Researcher: The target is an Fe-S-oxidoreductase, possibly a single domain of it: MPPINFKKFKAEFEQKRQSYRSYITKLENNIPRGIDNITAETDKEVWKEIDCLSCANCCKKMTPTFTSQDIKRIASHLRVSPKAFKEKWLKQEKGETDWVNVSQPCQFLDLKTNMCTIYEVRPADCAGFPHLAKKKAVDYLHIHKQNIEYCPATLKFVELLKERVKV

The starting nanobody, numbered sequentially along its chain, is: DVQLVESGGGLVQPGGSLRLSCAASESFLDPPFNAWYRQGPGEQRELVAVIFKSGKTNYADSVKGRFTISRDNAKNMVYLLMSNLRPEDTAVYYCNRAGENPWGQGTQVTVSS

Backbone model:
């Protein structure tokens, strides 16, 4: 399977962004019966064409959140204390409970190899991304509307969903 | 610092096998991963196989069931066993790991009848 062509992906997003985001908005306002089954089947179709291990675009463009459990697990993997891990690698905005990456691109992305250096212990937010097959698909439609800008899998997902579910 | 040297490439017929080797010039015994990449003529370099610190592996769909990545920590070696080779596997193969080390020269694999 060839690597993702990001120039082509970005051009495709720019061409389709208004149409796809409008489609999702209409879908949010009138959820068809059986949508969860349709999204589950559509998710399976997406992964026949997309390989996320080699993509890393979310690591370059997004800031995942780190839970306390993520921090504990990752800090243990790196053989540092959770406090030292947070101080060096994460930030927390005043009044926010979420810890996020200190930098963009993600500090754990090795740009030379395009690989996450903590892949095996990566945050739950990263491991589940882009969340296409979640139960109660309605709760994730707004996330998909945003993610078509950054995620080839999400863009393909919306393309297929639009063919299968008319609004 | 650490330099990675690929070897074991060559000319083979379709269906043939090769074992590639990746030697490190200095010991870095515990990188978060070791990986093989390949680059065909006029193509972008693509990930082929990865072995993580835990020993878990992942493969590109195009090579699953045909290629096996492994490592020998005592020798600072990483291997790629390639079997049932196809013409589309023709490429320069590179190994790498996280860190400051540069890409090596790679080793050419050519599969043609």
């Amino acid at each position: 399977m060839p690597p993702i062509n990001f120039k082509k992906f970005k051009a495709e997003f720019e061409q389709k962004r208004q149409s796809y985001r409008s489609y999702i908005t209409k879908l949010e306002n009138n959820i068809p019966r059986g949508i969860d089954n349709i999204t589950a089947e559509t998710d399976k179709e997406v992964w026949k064409e997309i390989d996320c291990l080699s993509c890393a675009n979310c690591c370059k463009k997004m800031t995942p959140t780190f839970t306390s459990q993520d921090i504990k697990r990752i800090a243990s993997h790196l053989r540092v204390s959770p406090k030292a891990f947070k101080e060096k690698w994460l930030k927390q905005e005043k009044g926010e409970t979420d810890w996020v990456n200190v930098s963009q691109p993600c500090q754990f992305l090795d740009l030379k190899t395009n690989m996450c250096t903590i892949y095996e212990v990566r945050p739950a937010d990263c491991a589940g991304f882009p969340h296409l097959a979640k139960k109660k698909a309605v709760d994730y439609l707004h996330i998909h509307k945003q993610n078509i800008e950054y995620c080839p899998a999400t863009l393909k997902f919306v393309e297929l969903l639009k063919e299968r579910v008319k609004v | 610092d650490v330099q990675l040297v690929e070897s074991g490439g060559g000319l083979v017929q379709p269906g043939g096998s090769l074992r590639l080797s990746c030697a490190a010039s200095e010991s870095f015994l515990d990188p978060p991963f070791n990986a093989w990449y390949r680059q065909g003529p006029g193509e972008q370099r693509e990930l082929v196989a990865v072995i993580f610190k835990s020993g878990k592996t992942n493969y590109a769909d195009s090579v699953k069931g045909r290629f096996t990545i492994s490592r020998d920590n005592a020798k600072n070696m990483v291997y790629l066993l390639m079997s049932n080779l196809r013409p589309e596997d023709t490429a320069v193969y590179y190994c790498n790991r996280a860190g400051e080390n540069p890409w090596g020269q790679g080793t050419q694999v050519t599969v043609s009848s």

Modeller: Every structure and binding outcome here comes from computation rather than experiment.

Researcher: Where does a nanobody with p.Lys53Arg and p.Ser54Asp land relative to the starting baseline?

Modeller: Far below it in predicted binding, with no reliable pose. In CDR2, Lys53 sits near the target's like-charged Arg79, while Ser54 hydrogen-bonds to the target's Glu120 through backbone and side chain. Arginine keeps the positive charge, and aspartate would bring a negative one beside Glu120. Repulsion is plausible, though this round cannot separate the mutations.

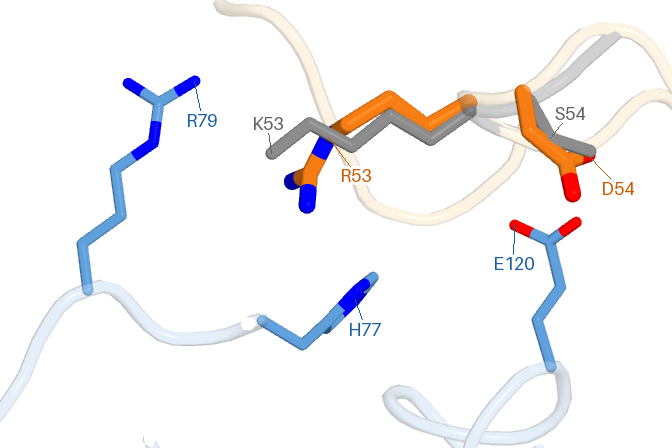
The p.Lys53Arg and p.Ser54Asp variant is overlaid on the earlier pose near target His77, Arg79 and Glu120, with old side chains gray, new ones orange and target residues blue. Here and below, any dashes link polar atoms that lie close in one sampled model; the text follows the consensus of the predictions, so the two can differ.

Researcher: What is the binding outcome of p.Phe33Leu with p.Arg97Tyr?

Modeller: A large predicted reduction, and the placement becomes uncertain. Phe33 in CDR1 rests against the target's Thr113 and Met115, and leucine may cover them less well. Arg97 in CDR3 bonds to the target's Lys112 through its backbone, which tyrosine could disturb indirectly. Either mutation could be responsible.

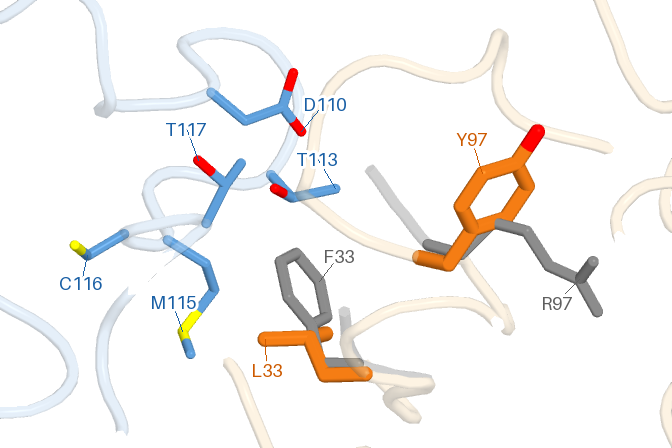
The p.Phe33Leu and p.Arg97Tyr variant is overlaid on the earlier pose near target Asp110, Thr113 and Met115.

Researcher: Does binding rise after p.Asn58Arg and p.Gly99Tyr?

Modeller: Yes, it is predicted to rise, and this becomes the baseline. In CDR2, Arg58 keeps asparagine's contact with the target's Leu53, and its long, positive side chain adds a salt bridge to Asp51 and a hydrogen bond to Tyr119. In CDR3, Tyr99 trades glycine's backbone bond to the target's Lys112 for one to Asp110, and leans on Thr117. These gains apparently outweigh the nanobody's Asn96 and Arg97 losing their bonds to Lys112, but the credit cannot be divided.

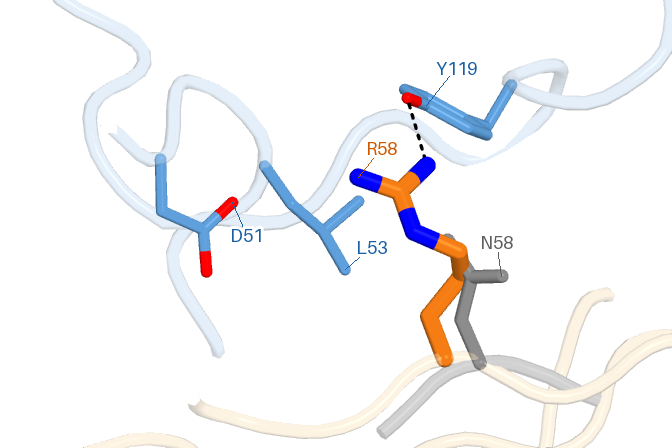
The p.Asn58Arg site is shown with target Asp51, Leu53 and Tyr119.

Researcher: Suppose p.Phe33Tyr goes in. Is that an upgrade?

Modeller: No, a large predicted downgrade. Tyrosine still touches the target's Met115, but a hydrogen bond replaces the snug contact with Thr113. The nanobody also loses Arg58's salt bridge and Ala98's contact with the target's Asp110. Accommodating the hydroxyl may shift the wider interface.

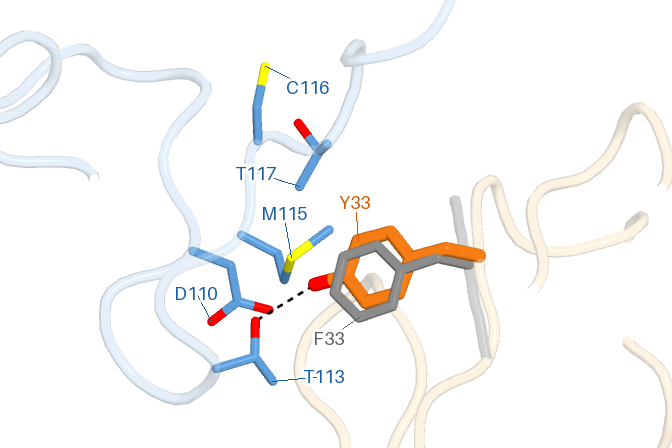
The p.Phe33Tyr site is shown with target Asp110, Thr113, Met115 and Thr117.

Researcher: Do p.Pro32Arg and p.Lys53Ser make the nanobody stick better?

Modeller: No, predicted binding is far worse, with no dependable pose. Pro32 in CDR1 lies against the target's Thr117, and Lys53 now lies against its His77. Losing proline could loosen the loop, while serine may be too short to reach the histidine.

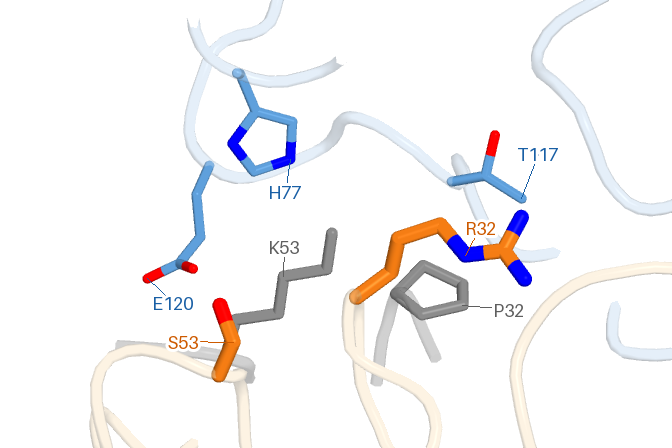
The p.Pro32Arg and p.Lys53Ser variant is overlaid on the earlier pose near target His77, Thr117 and Glu120.

Researcher: Where does p.Val50Ser land against the baseline?

Modeller: Far below it in the predictions, and the binding position is unresolved. Val50 in CDR2 meets the target's Met115, as the nanobody's Phe33 does. A small, polar serine probably leaves that greasy side chain poorly covered.

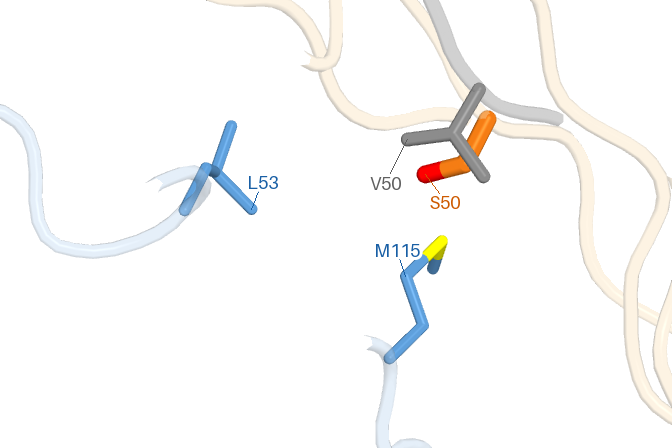
The p.Val50Ser site is shown with target Leu53 and Met115.

Researcher: What comes of p.Tyr59Gly with p.Pro102Leu?

Modeller: A large reduction in predicted binding. Position 59 in CDR2 has no lasting target contact either way, and position 102 in CDR3 only grazes the target's Lys112, so direct contacts explain little. Elsewhere, the nanobody's Ala98 and Trp103 lose contact with the target's Asp110 and Thr113 respectively, and its Asp61 approaches the like-charged target Asp51. The original residues may support the loop shapes.

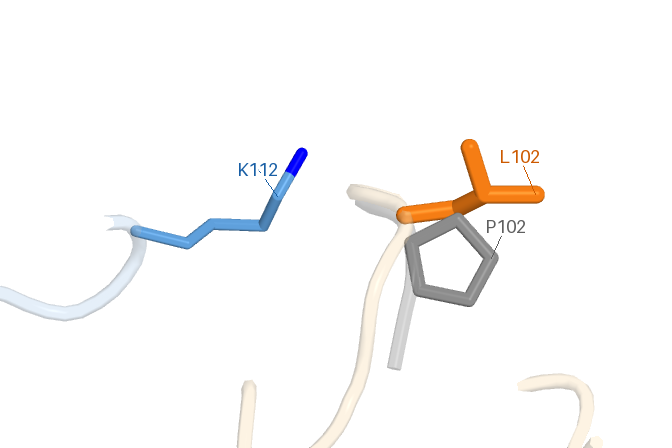
The p.Pro102Leu site is shown with target Lys112.

Researcher: Does binding rise with p.Phe33Tyr and p.Lys53Leu together?

Modeller: No, it is predicted to fall sharply, leaving no trustworthy pose. The original residues touch the target's Thr113, Met115 and His77. Tyr33 already fares badly alone, so leucine offers no rescue, and its own effect is unclear.

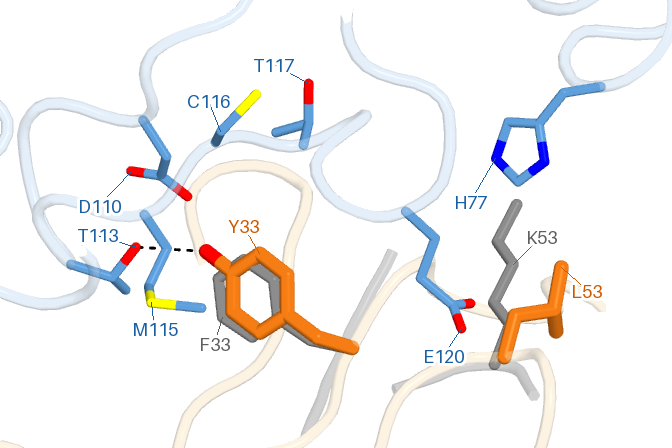
The p.Phe33Tyr and p.Lys53Leu sites are shown with target His77, Thr113, Met115 and Glu120.

Researcher: Would p.Ser54Asn with p.Ala98Met be an upgrade?

Modeller: No, a steep predicted downgrade, without a settled pose. Asparagine can hydrogen-bond, but may not reproduce serine's geometry at the target's Glu120. Methionine could crowd the spot where Ala98 in CDR3 meets the target's Asp110. Neither explanation is tested separately.

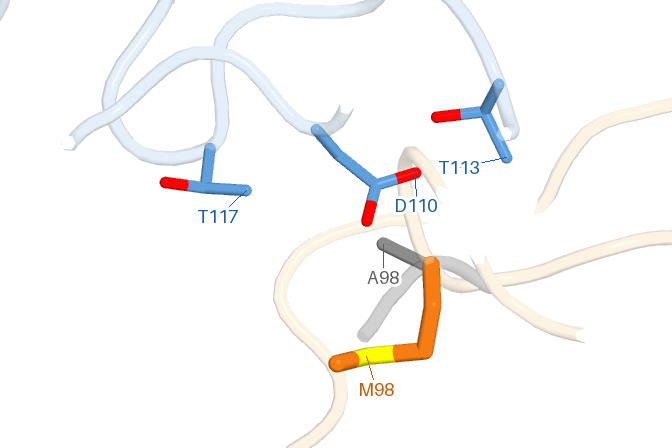
The p.Ala98Met site is overlaid on the earlier pose near target Asp110, Thr113 and Thr117.

Researcher: Does p.Phe33Asn improve the grip?

Modeller: No, predicted binding is much worse, and the pose is doubtful. A small, polar amide replaces the ring lying against the target's Thr113 and Met115. Together with the tyrosine result, this suggests the site favors a large, fully nonpolar side chain.

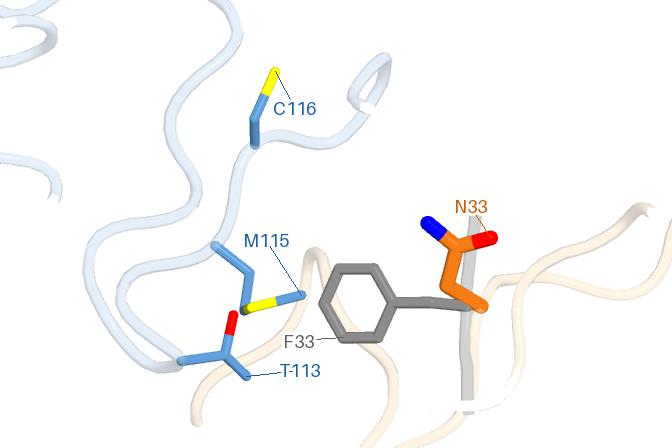
The p.Phe33Asn site is shown with target Thr113, Met115 and Cys116.

Researcher: Where does p.Asn101Gly land?

Modeller: Below the baseline in predicted binding. Asn101 in CDR3 only brushes the target's Lys112, whereas Gly101 forms a backbone hydrogen bond to it, and the nanobody's Asn96 and Glu100 gain bonds there too. However, Arg58's salt bridge disappears, as do Ala98's contact with target Asp110 and Trp103's with target Thr113. Glycine may let the loop rearrange at the expense of the overall fit.

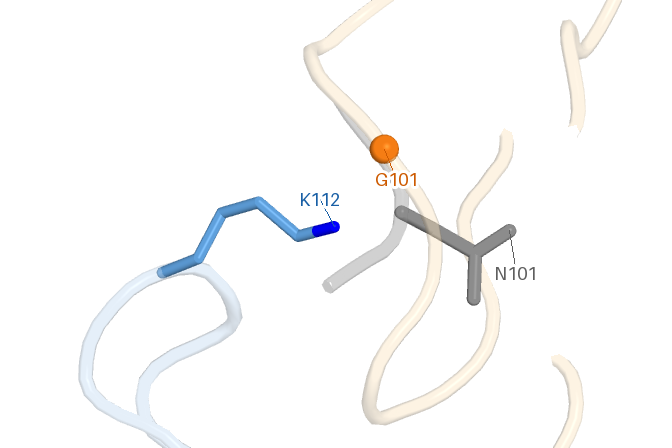
The p.Asn101Gly site is shown with target Lys112.

Researcher: What is the outcome of p.Asp30Pro with p.Ser54Ile?

Modeller: A large predicted reduction. In CDR1, Pro30 loses aspartate's faint contact with the target's Arg79. Ile54 keeps the backbone bond to the target's Glu120 and rests against it, but has no hydroxyl for the side-chain bond. The nanobody's Glu100 gains contact with target Lys112, while Arg58 loses its salt bridge. The missing hydroxyl is a plausible cause, though proline may contribute.

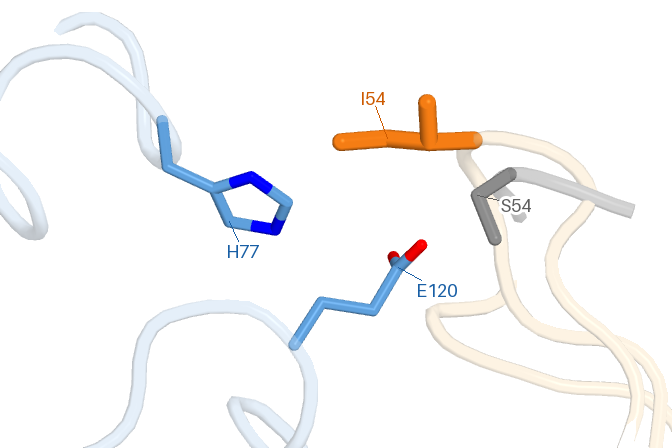
The p.Ser54Ile site is shown with target His77 and Glu120.

Researcher: Does binding rise after p.Lys53Arg and p.Tyr99His?

Modeller: No, it falls in the predictions. Arg53 stays against the target's His77 and adds a hydrogen bond. His99 keeps the backbone bond to the target's Asp110 and adds side-chain bonding and close contact there, but gives up tyrosine's contact with Thr117.

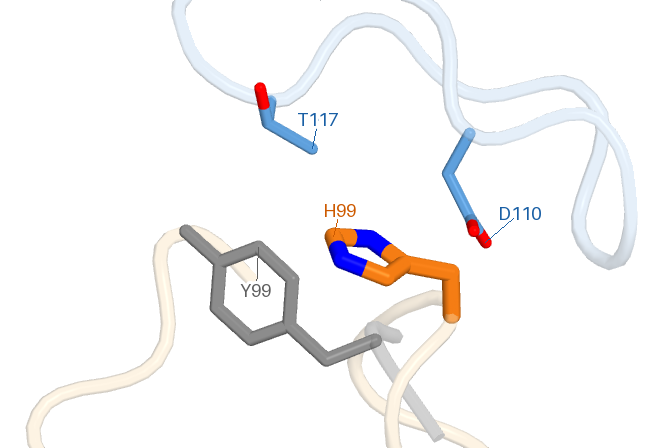
The p.Tyr99His site is shown with target Asp110 and Thr117.

Researcher: Suppose p.Lys53Arg goes in alone. Is that an upgrade?

Modeller: No, it is predicted to be a wash, so the baseline keeps lysine. The added bond to the target's His77 brings no evident benefit. This points to His99 as the previous round's liability, perhaps because its smaller ring misses target Thr117. It also casts suspicion on Asp54 in the first round, although that baseline differs.

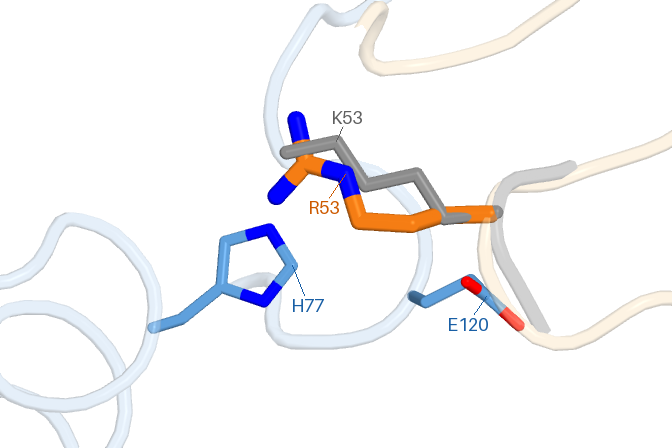
The p.Lys53Arg site is shown with target His77 and Glu120.

Researcher: Do p.Phe52Tyr and p.Ala98Pro make it stick better?

Modeller: Yes, predicted binding improves, and both join the baseline. Tyr52 in CDR2 stays against the target's Tyr119 and Glu120 but leaves Met115. Pro98 keeps the contact with target Asp110, reaches Thr117 and may stiffen CDR3. The nanobody's Arg58 settles against target Tyr119, and its Asp61 gains a backbone bond to target Asp51 despite their like charges. Trp103 loses contact with target Thr113, and Arg58's salt bridge goes, so that bridge appears dispensable. Either mutation could drive the gain.

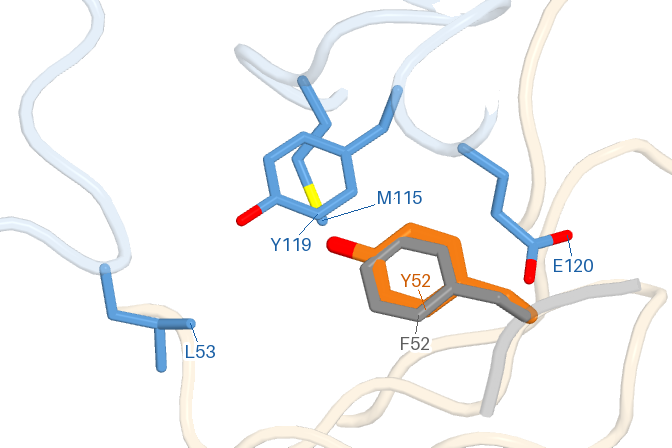
The p.Phe52Tyr site is shown with target Leu53, Met115, Tyr119 and Glu120.

Researcher: Where do p.Ser54Tyr and p.Asn101Glu land?

Modeller: Far below the baseline in predicted binding, with no convincing pose. Tyrosine's hydroxyl sits much farther out than serine's, probably too far to preserve the bond to the target's Glu120. Glutamate adds charge where Asn101 now bonds to target Lys112 through its backbone. Their effects cannot be separated.

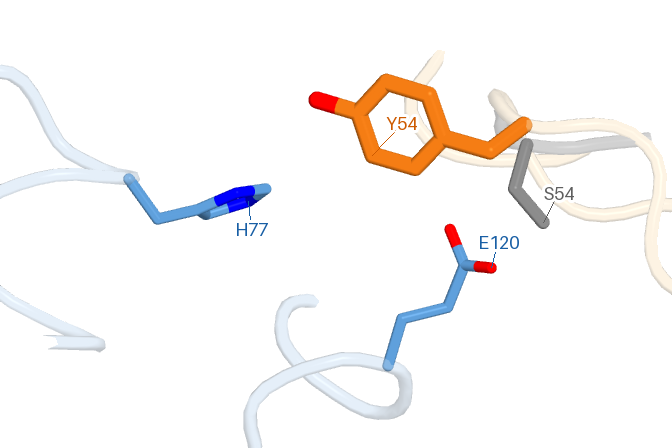
The p.Ser54Tyr site is overlaid on the earlier pose near target His77 and Glu120.

Researcher: What is the binding outcome of p.Asn101Thr?

Modeller: A predicted improvement, and it is carried forward. Threonine keeps the backbone bond to the target's Lys112, while the nanobody's Asn96 loses contact with target Thr113. The contacts do not explain the gain. A branched side chain might steady the loop, which would fit glycine's poorer showing.

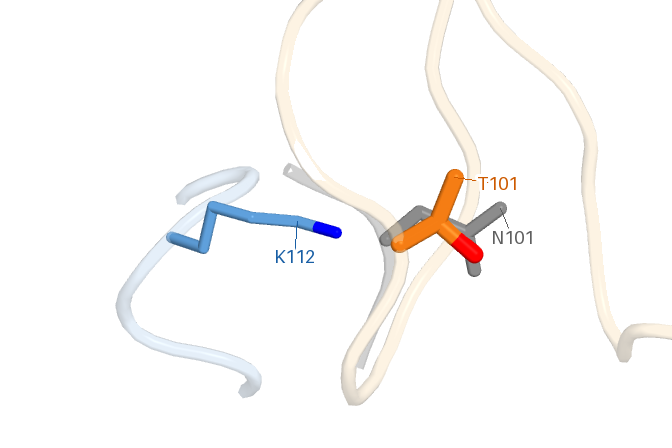
The p.Asn101Thr site is shown with target Lys112.

Researcher: Which design is best overall?

Modeller: The one carrying p.Phe52Tyr, p.Asn58Arg, p.Ala98Pro, p.Gly99Tyr and p.Asn101Thr. It is predicted to bind far better than the start, with a confidently modelled interface.

Its sequence is: DVQLVESGGGLVQPGGSLRLSCAASESFLDPPFNAWYRQGPGEQRELVAVIYKSGKTRYADSVKGRFTISRDNAKNMVYLLMSNLRPEDTAVYYCNRPYETPWGQGTQVTVSS

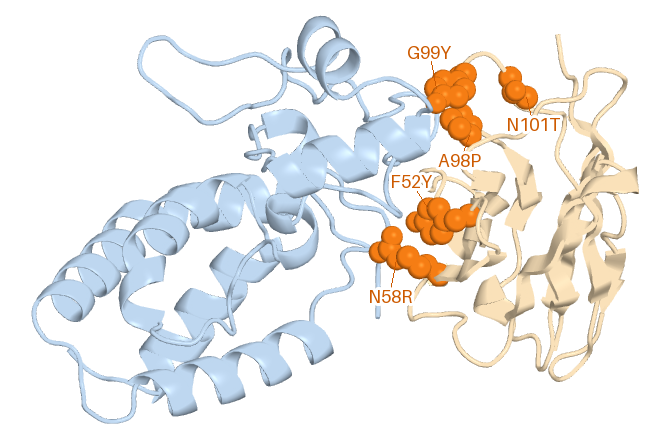
The whole final complex shows the target in pale blue, the nanobody in pale orange and the changed side chains as orange spheres.

Researcher: What does this target want from a binder?

Modeller: The predictions favor nonpolar cover for the target's Met115, supplied by the nanobody's Phe33 and Val50 alongside framework Leu47. Framework Tyr37 bonds to the backbone of target Thr113. In CDR2, they favor small, hydroxyl-bearing Ser54 at target Glu120, aromatic Tyr52 against target Tyr119 and Glu120, and long Arg58 across target Leu53 and Tyr119. Position 53 accepts lysine or arginine.

The target's Thr117 suits the rings of the nanobody's Pro32, Pro98 and Tyr99. Target Asp110 and Lys112 are held largely by CDR3 backbone bonds, with threonine favored at nanobody position 101.

In the nanobody, the predictions argue against polar replacements at 33 or 50, glycine at 101 and probably histidine at 99. Replacing Ser54, or Tyr59 and Pro102 together, also looks risky, though that evidence comes only from paired mutations. An extra hydrogen bond is not enough to improve predicted binding, and the surrounding close contacts appear to matter more.